# Designing a minibinder for a DUF7768 domain

The site on this bacterial DUF7768 domain-containing protein posed a mixed chemical problem. A binder had to cover nonpolar side chains on neighbouring helices while accommodating the glutamates around them and a loop with exposed backbone and arginines.

Target sequence: MKLTVIESPYAGDIKKNIEYAKKCVLDCLRRGEAPYASHLFFTQDGLLDDTVPEQRKQGMEAGFAWGEKGAQRAVYIDRGLSSGMMAGIAEAVERGQKVVFRSIEGRDVAEYECLYRTANWTTCEVEHEEALFV

Starting binder: QEFEEDDDELLKILLKEAKSPSSSPEDIEKFLKALKSIPDGNRPRNKKLYKKVFIILLKKLDKRHKEKQ

This is the structural model for those sequences.
């Protein structure tokens, strides 16, 4: 079972973004993955307040630390890529963590995946890995 | 050094063009083609520049998808 770190928006229309994030968690579960959504966890009442800049930073840093353990980072694109999501994607790339792009609304993710593969890896390592599994 | 310096200049030019206010989301295919032309052997040296270009292009792609809404 893959540990999957979810990237989806939170700030802005928080209520709609939470409902969207829950759908992303369910999508990971349907795929047989172990999902983690730090913005759903840390923003519960009595924990961190995402509207306070220092607390937002603390939550993001804690989420990055948990994200190190994830087998992959799943970016859900349907509501756009927020600044927090961009930070999480940058962190994943910096650490060499696999990034996948997804939509639960049937949107085309091919351009995102093409950009990711072109910009972040030499194709040589990916091609050798695929050939080994043929 | 000279071999590696030439590849850095290509990445620096790409980064500058991607940051330009005159560049549009439609230019993403142009930038992808340019990135593919850089030799694989430069991956470790140019890792930070590749990441910067990736993040900028990802923002442009997201803007293009929003505009299709």
């Amino acid at each position: 079972m893959k540990l999957t770190v979810i990237e989806s928006p939170y700030a802005g229309d928080i209520k709609k973004n939470i409902e969207y994030a829950k759908k992303c968690v369910l999508d990971c579960l349907r795929r047989g993955e172990a999902p983690y959504a730090s913005h759903l966890f840390f923003t519960q009442d009595g924990l961190l307040d995402d509207t306070v800049p220092e607390q937002r930073k603390q939550g993001m840093e804690a989420g990055f630390a948990w994200g190190e353990k994830g087998a992959q980072r799943a970016v859900y694109i349907d509501r756009g890529l927020s600044s927090g999501m961009m930070a999480g994607i940058a962190e994943a790339v910096e650490r060499g963590q696999k990034v996948v792009f997804r939509s639960i609304e049937g949107r085309d993710v091919a351009e995102y995946e093409c950009l990711y593969r072109t910009a972040n890896w030499t194709t040589c390592e990916v091609e050798h890995e695929e050939a080994l599994f043929v | 050094q000279e071999f590696e310096e030439d590849d850095d200049e290509l990445l620096k030019i790409l980064l500058k063009e991607a940051k330009s206010p005159s560049s549009s989301p439609e230019d993403i295919e142009k930038f992808l083609k340019a990135l593919k032309s850089i030799p694989d052997g430069n991956r470790p040296r140019n890792k930070k520049l590749y990441k910067k270009v990736f993040i900028i292009l990802l923002k442009k792609l997201d803007k293009r998808h929003k505009e299709k809404q």

Every structure here was computed, and every effect on binding was judged from a predicted interface rather than measured. Residues numbered up to 69 belong to the binder, and all higher numbers to the target. The starting binder, which met the site mainly with its second and third helices, was the first working design. Each variant was built on the working design and compared with it, and its replacements were kept only if it ranked higher.

Variant 1. Tyrosine went in place of Phe31, which had no steady contact, and serine in place of Asp62, which lay against Gly80 and Leu81 and hydrogen-bonded to the Leu81 backbone. Predicted affinity was lower. Tyr31 found no partner, and Ser62 kept the bond but lost Gly80, suggesting that serine covered the loop less well.

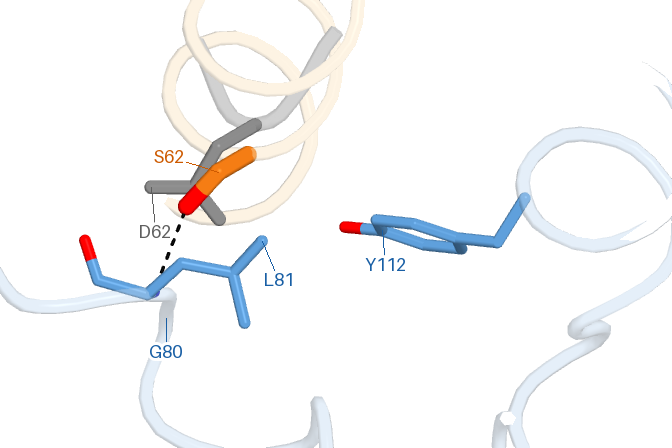
Serine in place of Asp62 near Gly80, Leu81 and Tyr112, with the old side chain gray, the new one orange and target residues blue. The close-ups each come from a single predicted structure, whose polar contacts are dashed; only those that persist from model to model count as bonds in the text.

Variant 2. This tried asparagine in place of Asp40, which had no regular partner, and glutamine in place of Lys59, which grazed Met86. The ranking was essentially unchanged. Asn40 reached Trp121 and Gln59 settled against Met86, but these peripheral contacts apparently added little, and neither replacement was kept.

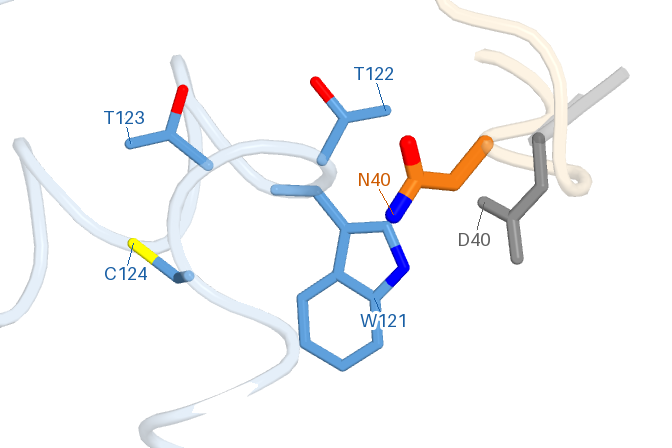
Asparagine in place of Asp40, with Trp121, Thr122, Thr123 and Cys124.

Variant 3. Isoleucine went in place of Leu58, which sat among Leu81, Met86, Ile89, Phe101, Tyr112 and Leu115, and serine again in place of the loop-binding Asp62. The variant ranked lower. Ile58 lost Leu81 and Ile89, and Ser62 lost Gly80. Branching nearer the backbone may have left the nonpolar pocket less well filled.

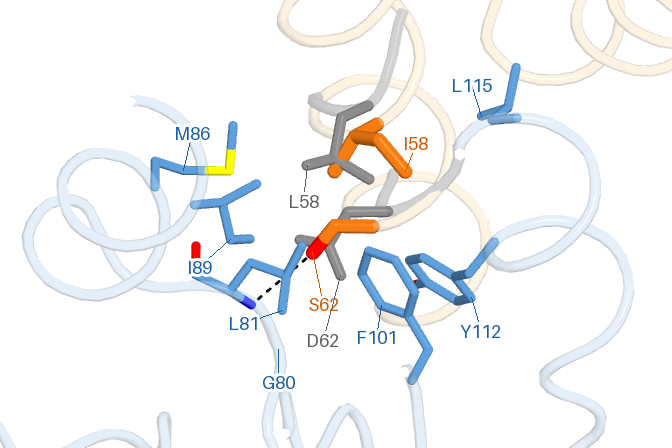
Isoleucine in place of Leu58 and serine in place of Asp62, with the pocket around Leu81, Met86 and Ile89.

Variant 4. Leucine went in place of Lys51, the salt-bridge partner of Glu94; asparagine in place of Phe54, which covered Ile89, Val93, Leu115, Tyr116 and Ala119; and tryptophan in place of Asp62 at the loop. Predicted affinity was far lower, and no reliable pose emerged. Losing a charge pair, making a nonpolar contact polar and crowding the loop could each have contributed.

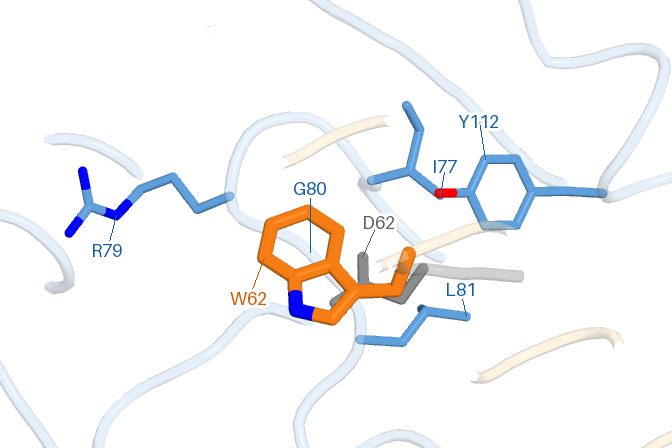
Tryptophan in place of Asp62, with Ile77, Arg79, Gly80, Leu81 and Tyr112.

Variant 5. The replacements were phenylalanine in place of Tyr50, which touched Ala119, and isoleucine in place of Leu57, which touched Leu115. The design ranked lower. Both contacts survived, Phe50 added Val93, and Lys51 gained a salt bridge with Glu91, so the contacts did not explain the drop.

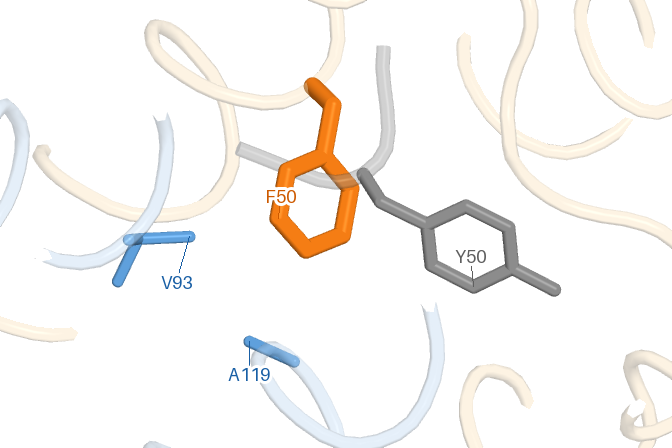
Phenylalanine in place of Tyr50, with Val93 and Ala119.

Variant 6. Isoleucine went in place of Leu58 in the pocket, methionine in place of Leu61 beside Glu111 and Tyr112, and phenylalanine in place of Arg64, which paired with Glu111. Predicted affinity came out lower, with the binder's placement uncertain. Phenylalanine could not form that salt bridge, though the altered leucines may also have mattered.

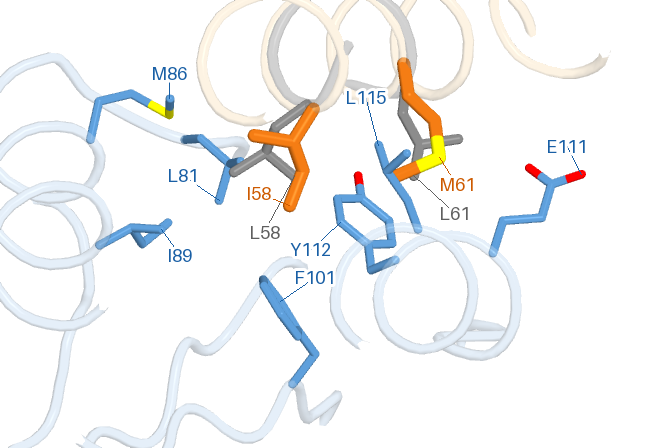
Isoleucine in place of Leu58 and methionine in place of Leu61, with target residues including Met86, Glu111 and Tyr112.

Variant 7. This combined histidine in place of Leu35, valine in place of Ile55 and tryptophan in place of Leu57; the originals touched Thr118, Ala90 and Leu115, respectively. It ranked lower and had no dependable pose. Changing the polarity or size of these nonpolar contacts may have spoiled the fit.

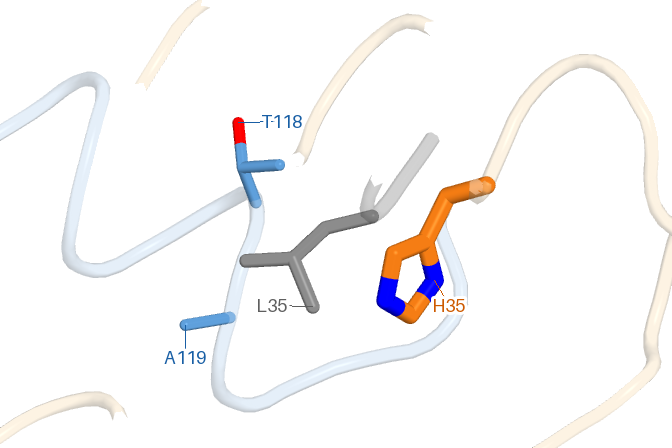
Histidine in place of Leu35 near Thr118 and Ala119, with the variant laid onto the earlier design's pose.

Variant 8. Tyrosine went in place of the unpartnered Asp40, phenylalanine in place of Leu57 beside Leu115, and glutamate in place of Asp62 at the loop. Predicted affinity was lower, and the docking unresolved. Glutamate preserved the charge, so its extra length, or either new ring, may have been the difficulty.

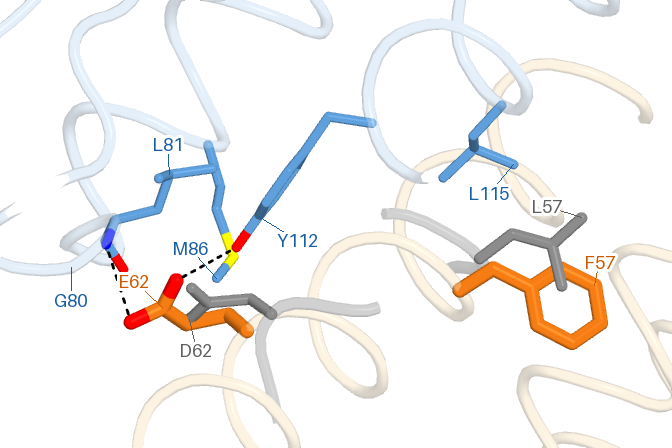
Glutamate in place of Asp62 and phenylalanine in place of Leu57, with Gly80, Leu81, Met86, Tyr112 and Leu115.

Variant 9. Leucine went in place of Arg43, which rested on Trp121, tyrosine in place of Phe54 on the nonpolar patch, and glutamate in place of Arg64 opposite Glu111. The variant ranked far lower, without a trustworthy pose. Repulsion from Glu111 and burial of the tyrosine hydroxyl were plausible costs.

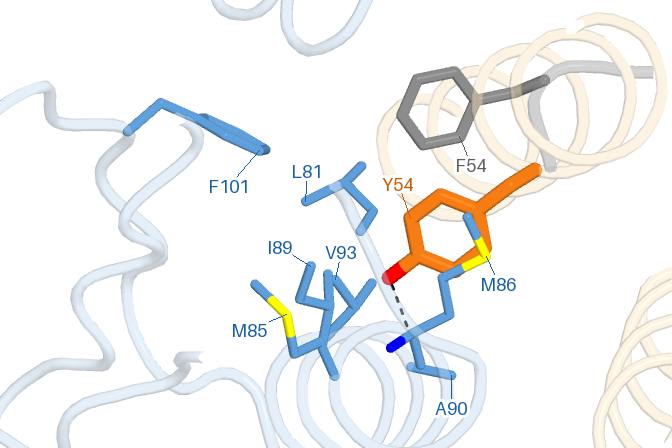
Tyrosine in place of Phe54, with target residues including Met86, Ile89 and Val93.

Variant 10. This paired isoleucine in place of Tyr50, which touched Ala119, with methionine in place of Lys66, which only brushed Gly80. Predicted affinity was far higher, and this became the working design. Ile50 kept Ala119, while Met66 lay along Arg79 and Gly80. Phe31 gained Leu115 and Ala119, and Asp62 reached Tyr112, although Leu57 slipped off Leu115. An uncharged chain probably suited the Arg79 loop better than lysine, and the smaller Ile50 may have let the helices settle, but the effects were not separated.

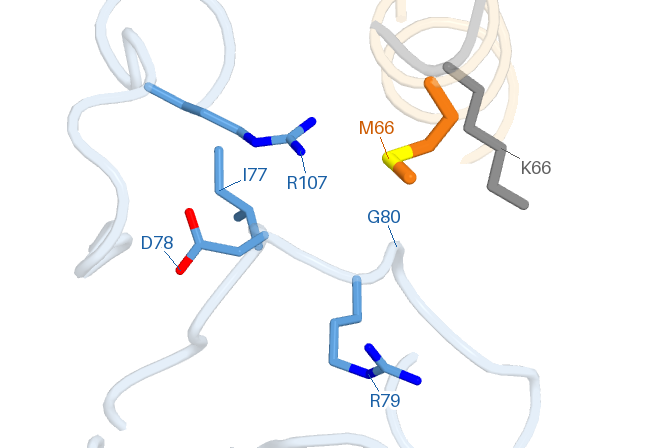
Methionine in place of Lys66, with Ile77, Asp78, Arg79, Gly80 and Arg107.

Variant 11. Leucine went in place of Lys59 beside Met86, lysine in place of Leu61 beside Glu111 and Tyr112, and asparagine in place of His65, which bonded to Glu111 and leaned on Tyr112. The result ranked lower. Leu59 kept Met86 and Asn65 hydrogen-bonded to Glu111 and Tyr112, but Lys61 traded Tyr112 for Leu115, which Phe31 and Leu32 no longer touched. Polar contacts seemed a poor exchange for nonpolar cover.

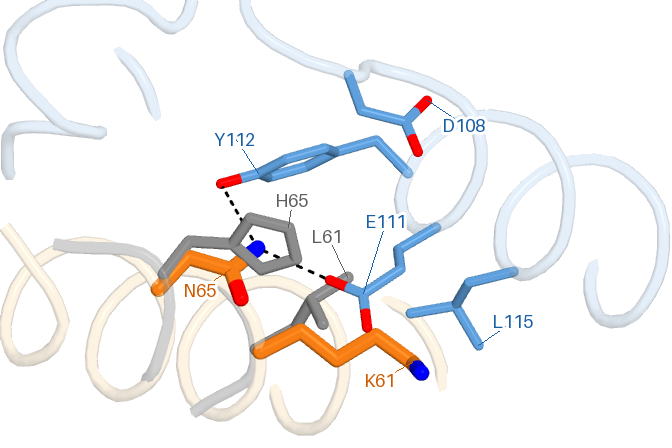
Lysine in place of Leu61 and asparagine in place of His65, with Asp108, Glu111, Tyr112 and Leu115.

Variant 12. Serine went in place of Lys36 and tyrosine in place of Lys47, which skimmed Thr118 and Thr122 respectively, with glutamine in place of Ile50 beside Ala119. Predicted affinity was lower. Ser36 remained marginal, Tyr47 met Thr122, and Gln50 touched Asn120 and bonded to the Ala119 backbone. These gains may not have offset Phe31 leaving Leu115 and Ala119, and Lys59 leaving Met86.

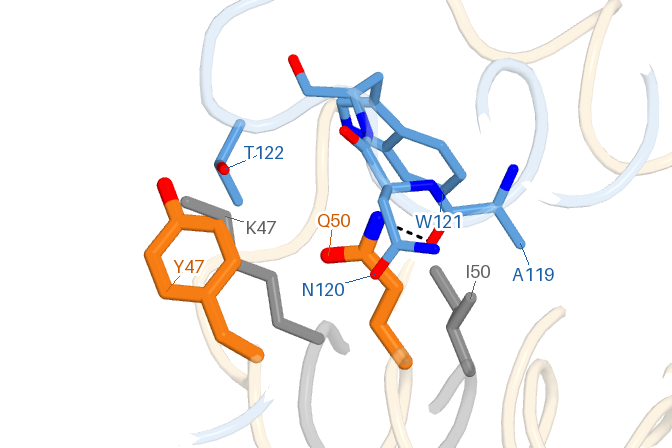
Glutamine in place of Ile50 and tyrosine in place of Lys47, with Ala119, Asn120, Trp121 and Thr122.

Variant 13. Methionine went in place of Leu32, which touched Leu115 and Thr118; phenylalanine in place of Leu35, which touched Thr118 and Ala119; and valine in place of Pro39, which had no lasting contact. It ranked higher and became the working design. Met32 lay against Glu111 and Leu115, Phe35 spanned Leu115, Thr118 and Ala119, and Val39 met Thr118 and Trp121. Phe31 withdrew, but Arg43 gained a salt bridge with Glu125 and the Pro44 backbone bonded to Trp121. Together the replacements seemed to extend nonpolar cover toward Trp121.

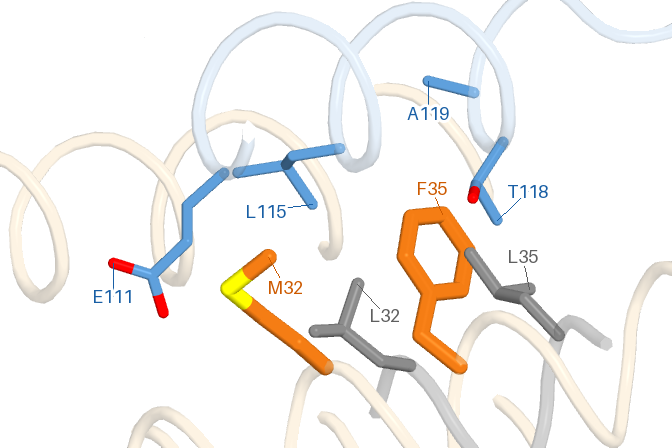
Phenylalanine in place of Leu35 and methionine in place of Leu32 near Glu111, Leu115, Thr118 and Ala119, with the old binder laid onto the new pose.

Variant 14. Methionine went in place of Leu58 in the pocket; asparagine in place of Asp62, now bonded to both Leu81 and Tyr112; and arginine in place of Gln69, which bonded to Arg107 and the Asp78 backbone. Predicted affinity was much lower. Met58 exchanged Ile89 for Phe101, Asn62 lost the Tyr112 bond, and Arg69 kept Asp78 but brought positive charge beside Arg107. That repulsion may have compounded the lost bonds.

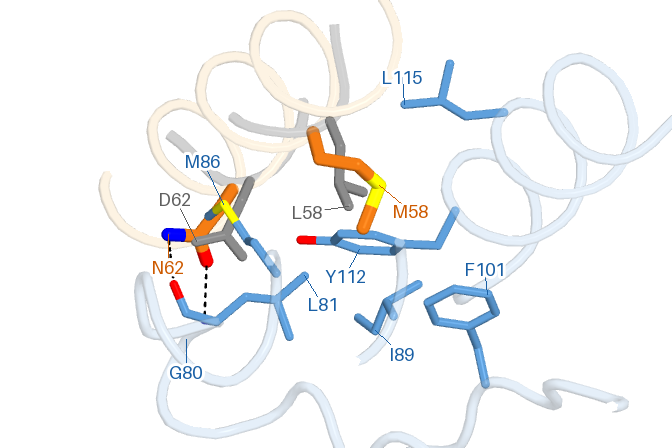
Methionine in place of Leu58 and asparagine in place of Asp62, with target residues including Leu81, Ile89, Phe101 and Tyr112.

Variant 15. This tried isoleucine in place of Arg43, which engaged Trp121 and Glu125, and isoleucine in place of Leu57, by then back against Leu115. The design ranked far lower. Ile57 kept Leu115, but Ile43 made no stable contact and Pro44 lost its bond to Trp121. The binder's loop probably lost an anchor, though Ile57 could have shared the cost.

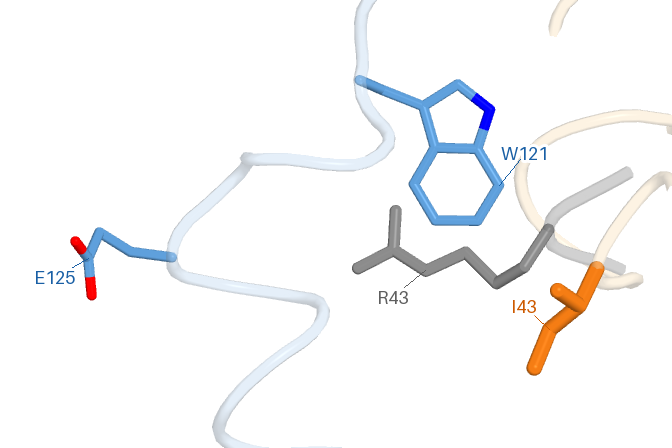
Isoleucine in place of Arg43, with Trp121 and Glu125.

Variant 16. Lysine went in place of Glu29, which sat near the like-charged Glu111, and valine in place of Leu57 beside Leu115. Predicted affinity was far lower. Lys29 found no partner and Val57 still touched Leu115, yet the Arg43 salt bridge, the Pro44 hydrogen bond and the Lys59 contact with Met86 disappeared. A shorter, branched residue at 57 may have shifted the binder.

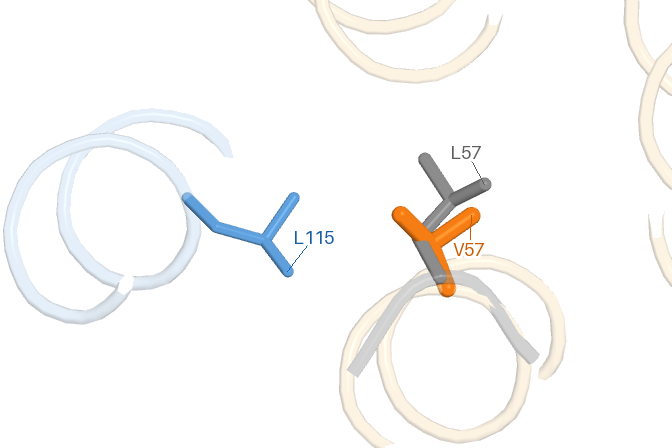
Valine in place of Leu57, with Leu115.

Variant 17. Alanine went in place of Arg45 beside Trp121, lysine in place of Leu57 beside Leu115, and glutamate in place of Leu58 in the pocket. The variant ranked much lower and could not be placed reliably. Burying charges on the nonpolar surface was the likeliest cause.

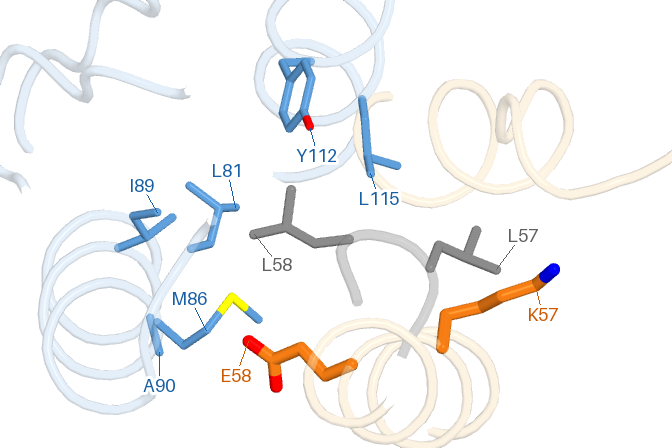
Glutamate in place of Leu58 and lysine in place of Leu57 near Met86, Ile89 and Leu115, with the variant laid onto the earlier design's pose.

Variant 18. Threonine went in place of Lys36, which lightly touched Cys114 and Thr118, and isoleucine in place of Asp62, the hydrogen-bond partner of Leu81 and Tyr112. Predicted affinity was far lower, with no settled pose. Isoleucine's side chain could make neither bond, which probably mattered more than the change at 36.

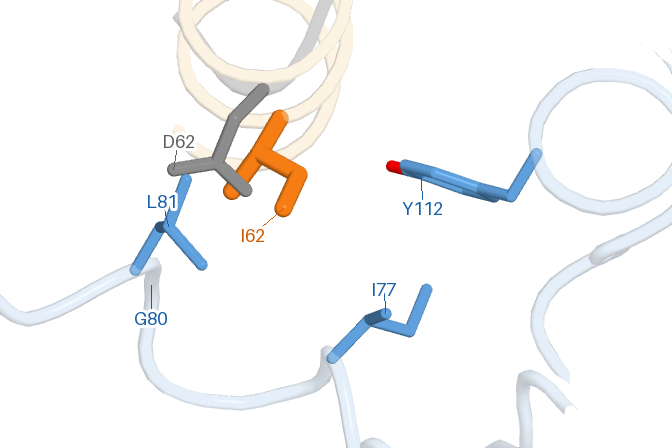
Isoleucine in place of Asp62, with Ile77, Gly80, Leu81 and Tyr112.

The best design was variant 13, carrying Met32, Phe35 and Val39 along with Ile50 and Met66 from variant 10. It ranked far higher than the start, and its interface was predicted with confidence.

Final binder: QEFEEDDDELLKILLKEAKSPSSSPEDIEKFMKAFKSIVDGNRPRNKKLIKKVFIILLKKLDKRHMEKQ

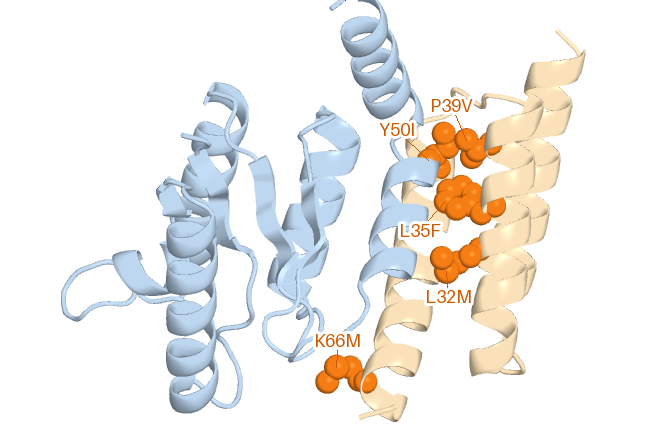
The final complex, with the target pale blue, the binder pale orange and side chains that differ from the start as orange spheres.

Replacements always came in groups, so preferences at single positions remained inferences. The predictions favored a nonpolar centre: phenylalanine at 54 over Ile89 and Val93, leucine at 58 in the pocket by Met86, and leucines at 57 and 61 against Leu115 and Tyr112. Around it they favored nonpolar side chains at 32, 35, 39 and 50, covering the stretch from Leu115 to Trp121, and methionine at 66 along Arg79 and Gly80.

At the rim, the favored design had aspartate at 62 for Tyr112 and the Leu81 backbone, neutral glutamine at 69 for Arg107, and Arg43, Lys51 and Arg64 paired with Glu125, Glu94 and Glu111. The predictions argued against charged or polar groups in the centre, new like-charge pairs at the rim, and even conservative replacements at 54, 57, 58 and 62, since every variant that altered one of those positions ranked lower.